The starting design is a 91-residue helical minibinder aimed at olivetolic acid cyclase from Cannabis sativa, and the model finds no convincing way to seat it on that target. The structures here are modelled rather than measured, so every effect on binding is a prediction.

Target: MAVKHLIVLKFKDEITEAQKEEFFKTYVNLVNIIPAMKDVYWGKDVTQKNKEEGYTHIVEVTFESVETIQDYIIHPAHVGFGDVYRSFWEKLLIFDYTPRK

Starting binder: MKLYTKEEVEEEFEEDFKKYTKEGWKIVEKNPSLVKLLIKFIADFTLAWSAYEEFPESRGNPDYFTEEELEEFRKEGRKAYEDFLEEVKKQ

Folding the sequences together gives this model.
Amino acid sequence: MAVKHLIVLKFKDEITEAQKEEFFKTYVNLVNIIPAMKDVYWGKDVTQKNKEEGYTHIVEVTFESVETIQDYIIHPAHVGFGDVYRSFWEKLLIFDYTPRK
Amino acid sequence: MKLYTKEEVEEEFEEDFKKYTKEGWKIVEKNPSLVKLLIKFIADFTLAWSAYEEFPESRGNPDYFTEEELEEFRKEGRKAYEDFLEEVKKQ
């Protein structure tokens, strides 16, 4: 059953809009390397209902199962992405869930 | 003079992006210490596209691209990939 992997993030104050675009386009491109990743989307928070927490952006990735998320986590390209870009974010929240109605 | 829509140029960028990324992965997949170089290439390629996109006024016609403008983009993408290959060779 499909699982949604959500990453809610706040960038450090010094990160420019061009750097954020680079970050997300590079992340999305991991679908061309990491077979487990399906349907990657990202966006900026448009309602800002919890702006005091400072989070501004979200990434959503679809996986076929919880097991395939583990394949993604240990994949060298995912690890390498983290090595290059972990200095961009101040904090992350991660949720993995199976959509229900 | 042939003109390209923004959509046509974006499609070419996406195809080149996929192609170079997959080729680069095959070069580094068996040597984890080199994976960061591929990630940096992906970032540099993305930056080249972003810089190209940011100059609509300097292009004269913001709705279309000339062959010369597209070739400059192609050159920058190729350079980013060649730089990646050179870094790999230094290993």
């Amino acid at each position: 059953m499909a699982v949604k992997h959500l990453i809610v993030l706040k960038f450090k104050d010094e990160i420019t809009e061009a750097q954020k675009e680079e970050f997300f386009k590079t992340y999305v491109n991991l679908v061309n390397i990491i077979p487990a990743m399906k349907d990657v989307y990202w966006g900026k928070d448009v309602t800002q209902k919890n702006k005091e927490e400072g989070y501004t952006h979200i990434v959503e990735v679809t996986f076929e199962s919880v097991e395939t998320i583990q394949d993604y986590i240990i994949h060298p390209a995912h690890v390498g992405f983290g090595d290059v870009y972990r200095s961009f974010w101040e904090k992350l929240l991660i949720f993995d869930y199976t959509p229900r109605k | 003079m042939k003109l390209y829509t923004k959509e046509e140029v974006e499609e070419e960028f996406e195809e080149d992006f996929k192609k170079y990324t997959k080729e680069g992965w095959k070069i580094v997949e068996k040597n984890p210490s080199l994976v960061k170089l591929l990630i940096k290439f992906i970032a540099d390629f993305t930056l080249a596209w972003s810089a190209y996109e940011e100059f609509p006024e300097s292009r004269g016609n913001p709705d279309y691209f000339t062959e010369e403008e597209l070739e400059e983009f192609r050159k920058e993408g190729r350079k980013a990939y060649e730089d990646f290959l050179e870094e790999v060779k230094k290993q």

## Round 1: Ala43Trp

With Ala43Trp, in the binder's second helix, the design is less likely to bind, by the model. Tryptophan offers far more nonpolar surface than alanine, but neither version settles on the target, so no contact explains the decline.

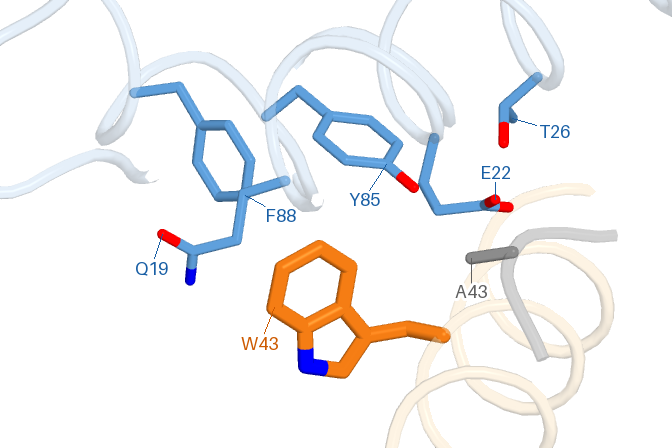
Ala43Trp near target Glu22, Thr26, Tyr85 and Phe88, with the old side chain gray, the new one orange and target residues blue. Here and below, any dashes link polar atoms that lie close in one sampled model; only those that persist from model to model count as bonds in the text.

## Round 2: Ala43Tyr

Ala43Tyr comes out behind in the prediction. This ring carries a hydroxyl capable of hydrogen bonding, yet the binder's placement stays uncertain. Neither large aromatic residue helps here.

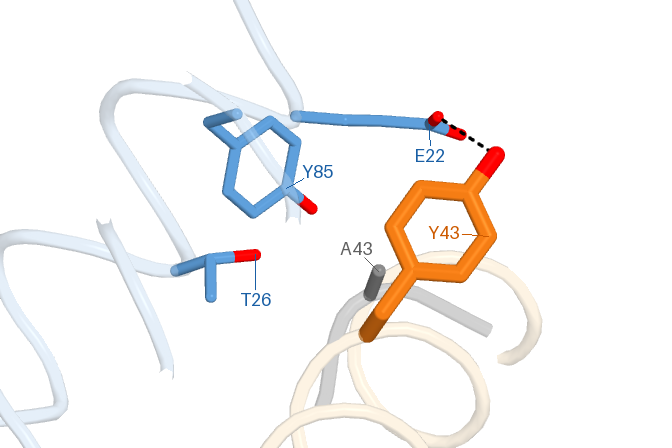
Ala43Tyr with target Glu22, Thr26 and Tyr85.

## Round 3: Leu38Lys

Leu38Lys is predicted to weaken binding. It puts a charge in place of a hydrophobic side chain in the second helix. With no reliable pose before or after, the cause is unclear, and the starting design stays.

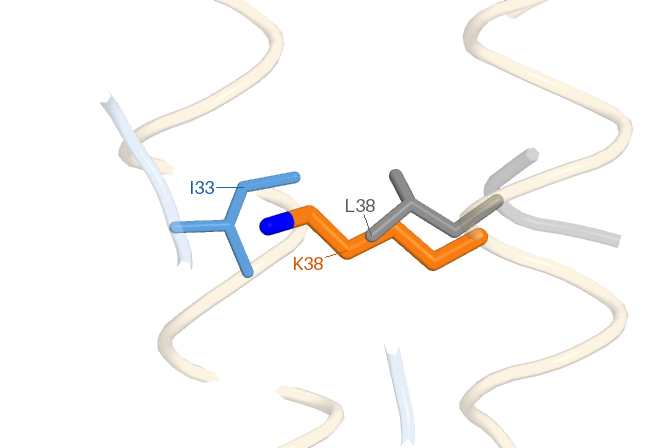
Leu38Lys with target Ile33.

## Round 4: Lys2Glu, Ile42Phe, Leu47Lys, Ser50Val

Lys2Glu, Ile42Phe, Leu47Lys and Ser50Val together are predicted to bind much more tightly. The binder now has a defined pose, with its second helix against a helical face of the target. Phe42 rests on target Thr26 and Ile33, Lys47 on Glu22, and Val50 on Ala18, Glu21 and Lys25. Glu2, in a loop, makes no lasting contact.

The ring and the valine plausibly add nonpolar packing, while lysine suits an acidic neighbor, though no single mutation can be credited. All four carry forward in the best design so far.

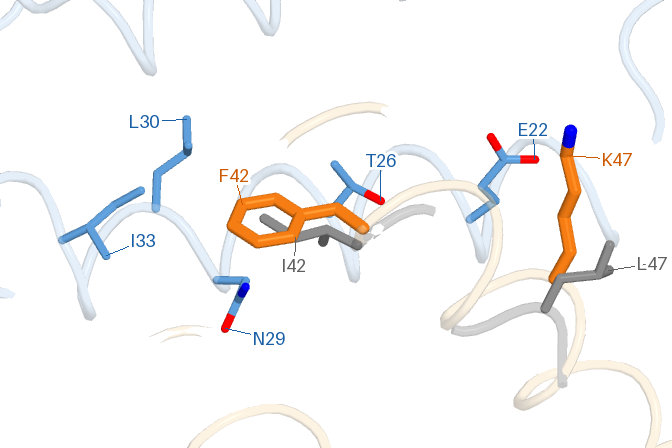
Ile42Phe and Leu47Lys with target Glu22, Thr26, Asn29, Leu30 and Ile33.

## Round 5: Ile39Glu

Predicted affinity decreases sharply with Ile39Glu. Ile39, in the second helix, lies against target Ala77, Gly80 and Val84, and with glutamate the pose becomes uncertain. That nonpolar patch probably offers nothing to repay a carboxylate for shedding its water.

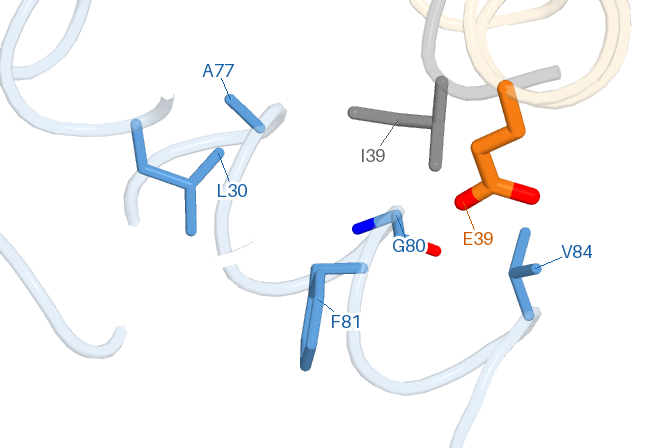
Ile39Glu overlaid on the earlier pose, with target Ala77, Gly80, Phe81 and Val84.

## Round 6: Glu10Asp, Trp25Asp, Pro32Val, Ile39Ser

The combination of Glu10Asp, Trp25Asp, Pro32Val and Ile39Ser falls far behind in the prediction. Binder Glu10 has no steady partner, but Trp25 covers target Ile33 and His75, Pro32 grazes Pro76, and Ile39 occupies its nonpolar patch. The variant has no dependable pose. Trading two hydrophobic side chains for small polar ones may contribute, but the effects cannot be separated.

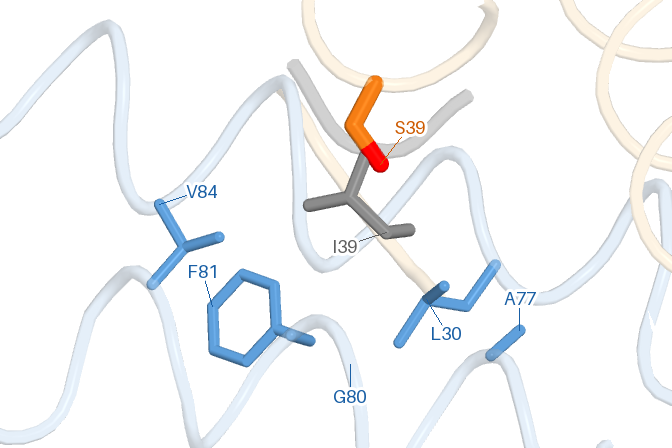
Ile39Ser overlaid on the earlier pose, with target Ala77, Gly80, Phe81 and Val84.

## Round 7: Trp49Gln

Trp49Gln makes the design much less likely to bind, by the model. Trp49, in the second helix, lies against target Lys25, and a broad aromatic ring suits both lysine's carbon chain and its positive charge. Glutamine has no such face, which may be why the binder no longer settles.

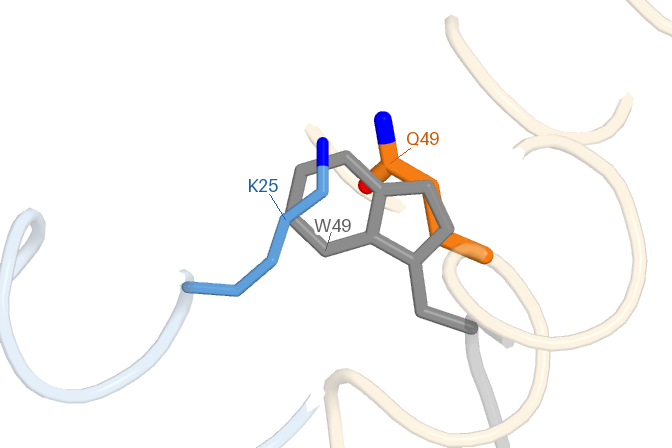
Trp49Gln with target Lys25.

## Round 8: Ile39Leu

Ile39Leu is predicted to weaken binding greatly. Leucine matches isoleucine in size and hydrophobicity but branches farther from the backbone, and the model can no longer place the binder with confidence. The surface around target Ala77, Gly80 and Val84 seems to select for shape as well as nonpolar character.

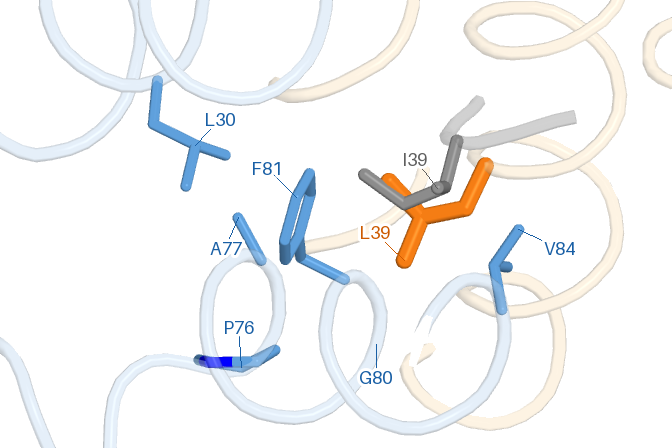
Ile39Leu with target Leu30, Ala77, Gly80, Phe81 and Val84.

## Round 9: Phe42Lys

With Phe42Lys, predicted affinity decreases steeply. The ring that covers target Thr26 and Ile33 gives way to a flexible, charged chain, and the defined pose is lost. These uncharged partners appear to prefer a broad nonpolar surface.

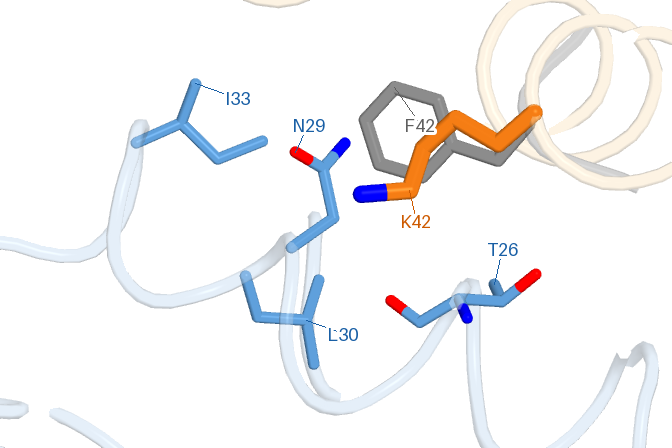
Phe42Lys overlaid on the earlier pose, with target Thr26, Asn29, Leu30 and Ile33.

## Round 10: Trp49Tyr

Trp49Tyr is predicted to bind far more weakly. Tyrosine still touches target Lys25, while binder Thr46 loses its hydrogen bond to target Thr26. These modest changes do not fully explain so large a drop. Considering glutamine too, tryptophan's larger ring system may be what matters.

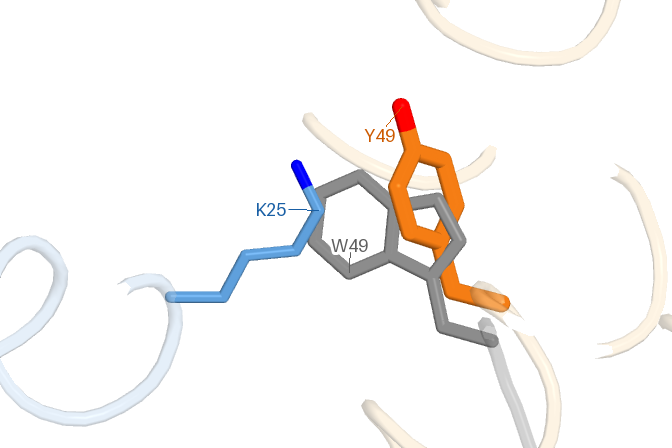
Trp49Tyr with target Lys25.

## Round 11: Pro32Ala, Lys36Ile, Lys47Glu, Glu53Met

Together, Pro32Ala, Lys36Ile, Lys47Glu and Glu53Met leave the design far behind in the prediction, with no clear pose. Binder Lys36 gives up its salt bridge to target Asp83, and Glu53 its bridge to Lys25, although Glu53's unfavorable closeness to target Glu21 also goes. Glu47 would put a negative charge beside target Glu22, and Pro32's light touch on Pro76 is lost. Any of these could contribute.

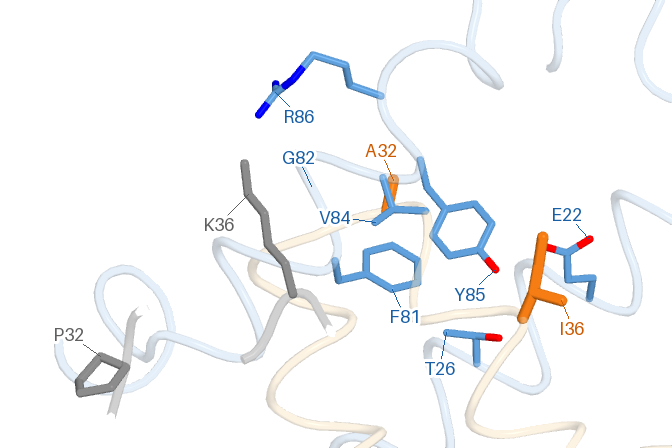
Lys36Ile and Pro32Ala overlaid on the earlier pose, with target residues including Phe81, Gly82, Val84, Tyr85 and Arg86.

## Round 12: Lys36Tyr, Phe42Thr, Ala43Asn, Glu53Trp

Lys36Tyr, Phe42Thr, Ala43Asn and Glu53Trp make binding much less likely, by the model. The salt bridges to target Asp83 and Lys25 go again, and threonine has little surface to replace Phe42's ring. Asparagine also adds polar bulk where Ala43 just brushes target Glu22, Thr26 and Tyr85. The pose becomes unreliable, with no one mutation clearly responsible.

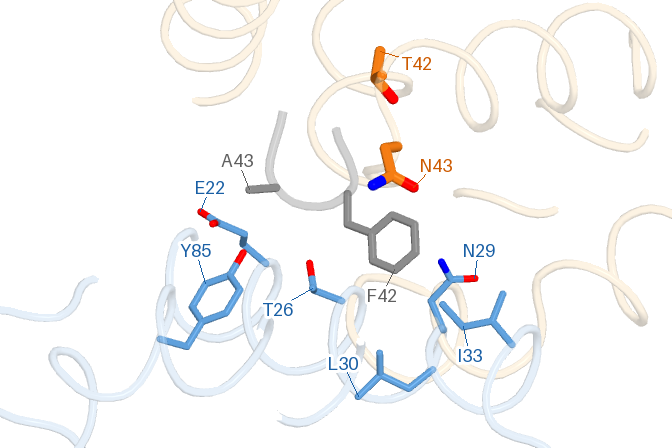
Phe42Thr and Ala43Asn overlaid on the earlier pose, with target Glu22, Thr26, Ile33 and Tyr85.

## Round 13: Glu10Leu, Lys22Ile, Pro32Ile, Ala43Glu

For Glu10Leu, Lys22Ile, Pro32Ile and Ala43Glu, predicted affinity decreases greatly. The original residues contact little: binder Lys22 skims target Asn32, Pro32 and Ala43 touch only lightly, and Glu10 has no regular partner. Even so, the binder loses its defined placement. Glu43 might repel target Glu22, but this group cannot establish that.

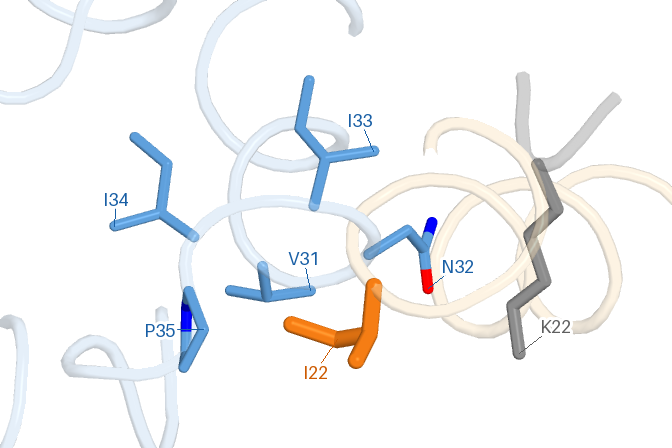
Lys22Ile overlaid on the earlier pose, with target Val31, Asn32, Ile33, Ile34 and Pro35.

## Round 14: Pro32Val

Pro32Val alone is predicted to bind much more weakly. Proline's faint contact with target Pro76 hardly explains why the pose is lost. Pro32 sits at the beginning of the second helix, where its rigid backbone may hold the turn between the helices in shape.

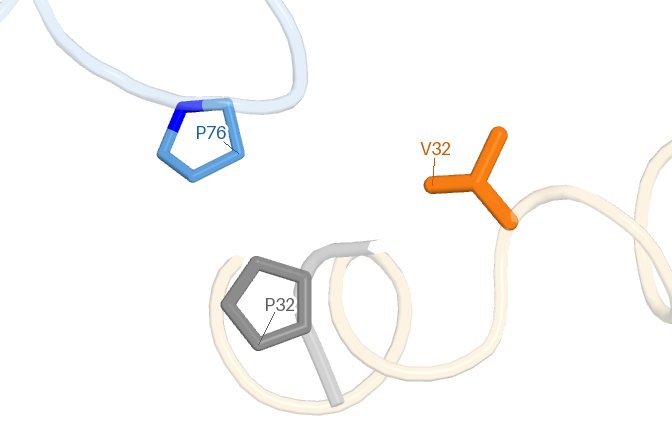
Pro32Val overlaid on the earlier pose, with target Pro76.

## Round 15: Lys18Arg

Lys18Arg, in the first helix, leaves predicted affinity essentially unchanged. Arginine keeps the positive charge and lies more fully against target Asn32, which lysine only grazes, and binder Ile39 picks up target Phe81. The added contact brings no clear benefit, so Lys18 stays.

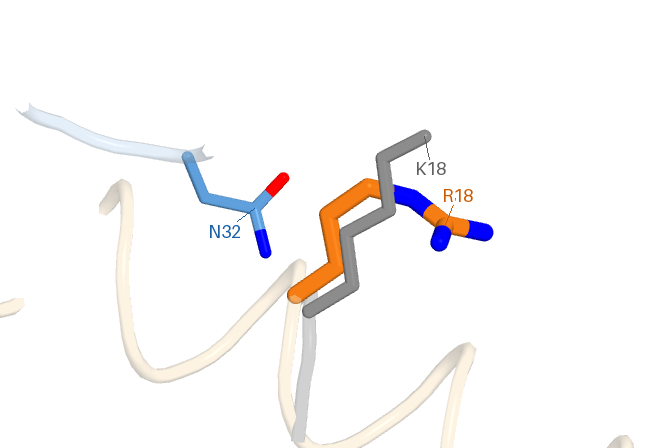
Lys18Arg with target Asn32.

## Round 16: Trp25Gln

Trp25Gln comes out behind in the prediction. Glutamine still touches target Ile33 and hydrogen bonds to the backbone of Asn32, but loses tryptophan's contact with His75. Elsewhere, binder Ala43 gains target Tyr85, while Thr21 loses its packing on Asn29 and Phe42 on Thr26. The new hydrogen bond apparently cannot replace a large ring's packing.

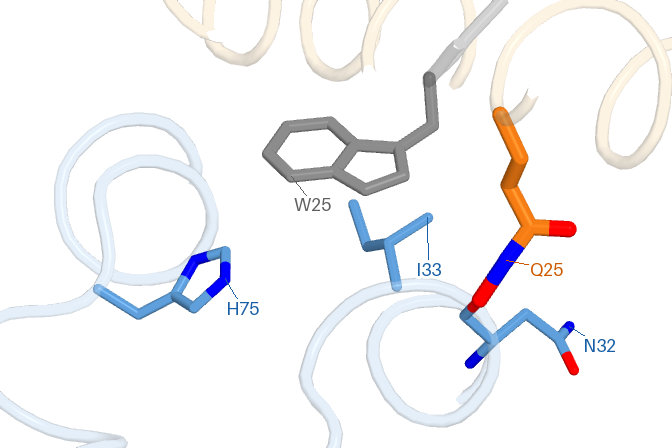
Trp25Gln with target Asn32, Ile33 and His75.

## Round 17: Pro32Ile

Pro32Ile is predicted to weaken binding severely. As with valine, a residue that scarcely meets target Pro76 is replaced and the pose becomes uncertain. This supports a backbone role for proline, and means that this mutation could by itself account for round 13.

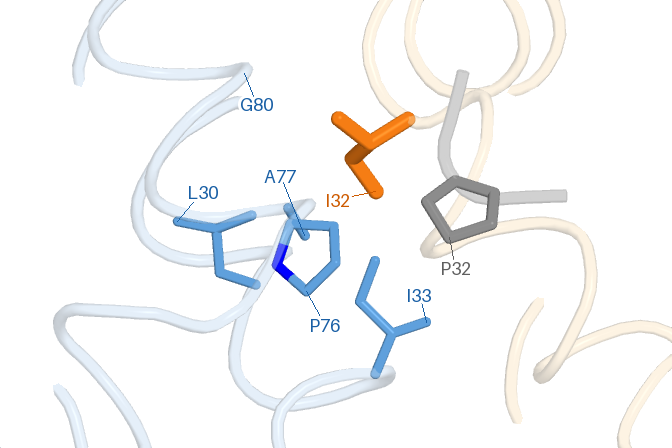
Pro32Ile overlaid on the earlier pose, with target Ile33, Pro76, Ala77 and Gly80.

## Round 18: Thr46Val

Thr46Val is predicted to strengthen binding. Thr46, in the second helix, touches target Glu22 and Lys25 and hydrogen bonds to Thr26. Valine, with a methyl in place of the hydroxyl, keeps only Lys25. Binder Lys47 also loses Glu22, and Glu53 its salt bridge to Lys25.

In exchange, binder Thr21 gains target Ile33, Trp25 gains Pro76, and Ile39 gains Phe81. The binder seems to shift toward better nonpolar packing, enough to outweigh the polar contacts lost. Val46 is kept.

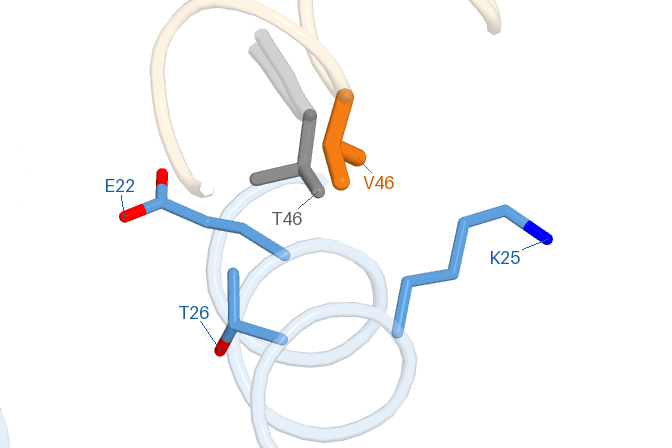
Thr46Val with target Glu22, Lys25 and Thr26.

## What this target wants

The best design overall carries Lys2Glu, Ile42Phe, Thr46Val, Leu47Lys and Ser50Val. It has a confidently modelled interface and is predicted to bind far more tightly than the start.

Final binder: MELYTKEEVEEEFEEDFKKYTKEGWKIVEKNPSLVKLLIKFFADFVKAWVAYEEFPESRGNPDYFTEEELEEFRKEGRKAYEDFLEEVKKQ

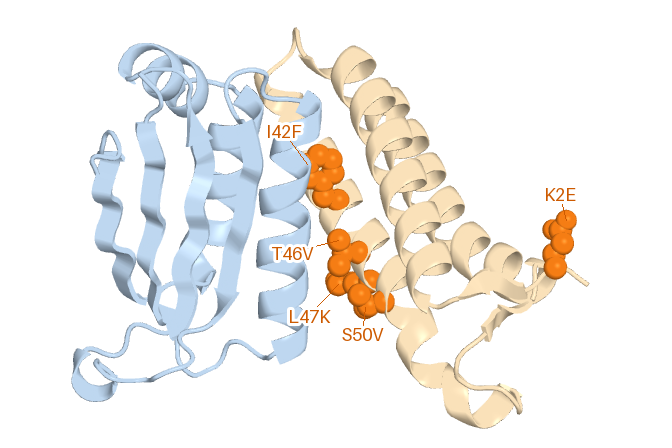
The final complex, with the target pale blue, the binder pale orange and side chains that differ from the start shown as orange spheres.

The predictions favor closely fitted nonpolar side chains along the binder's second helix. Ile39 supplies a beta-branched shape against target Gly80, Phe81 and Val84, and Phe42 a ring against Thr26. Val46, Trp49 and Val50 gather around target Lys25, with tryptophan preferred to a smaller ring and valine to threonine. Val35 and Ala43 add contacts with target Pro76 and Glu22.

On the first helix, the model favors bulky Trp25 over target Ile33, His75 and Pro76. Binder Phe17 and Thr21 meet target Asn29, the threonine through a hydrogen bond, and position 18 accepts lysine or arginine beside Asn32. Binder Glu53 remains near the like charge of target Glu21, but is never changed on its own.

The predictions argue against charge at binder positions 39 and 42, leucine at 39, shrinking Trp25 or Trp49, and replacing Pro32, however little it touches. They favor preserving snug packing, even at the cost of a hydrogen bond or salt bridge.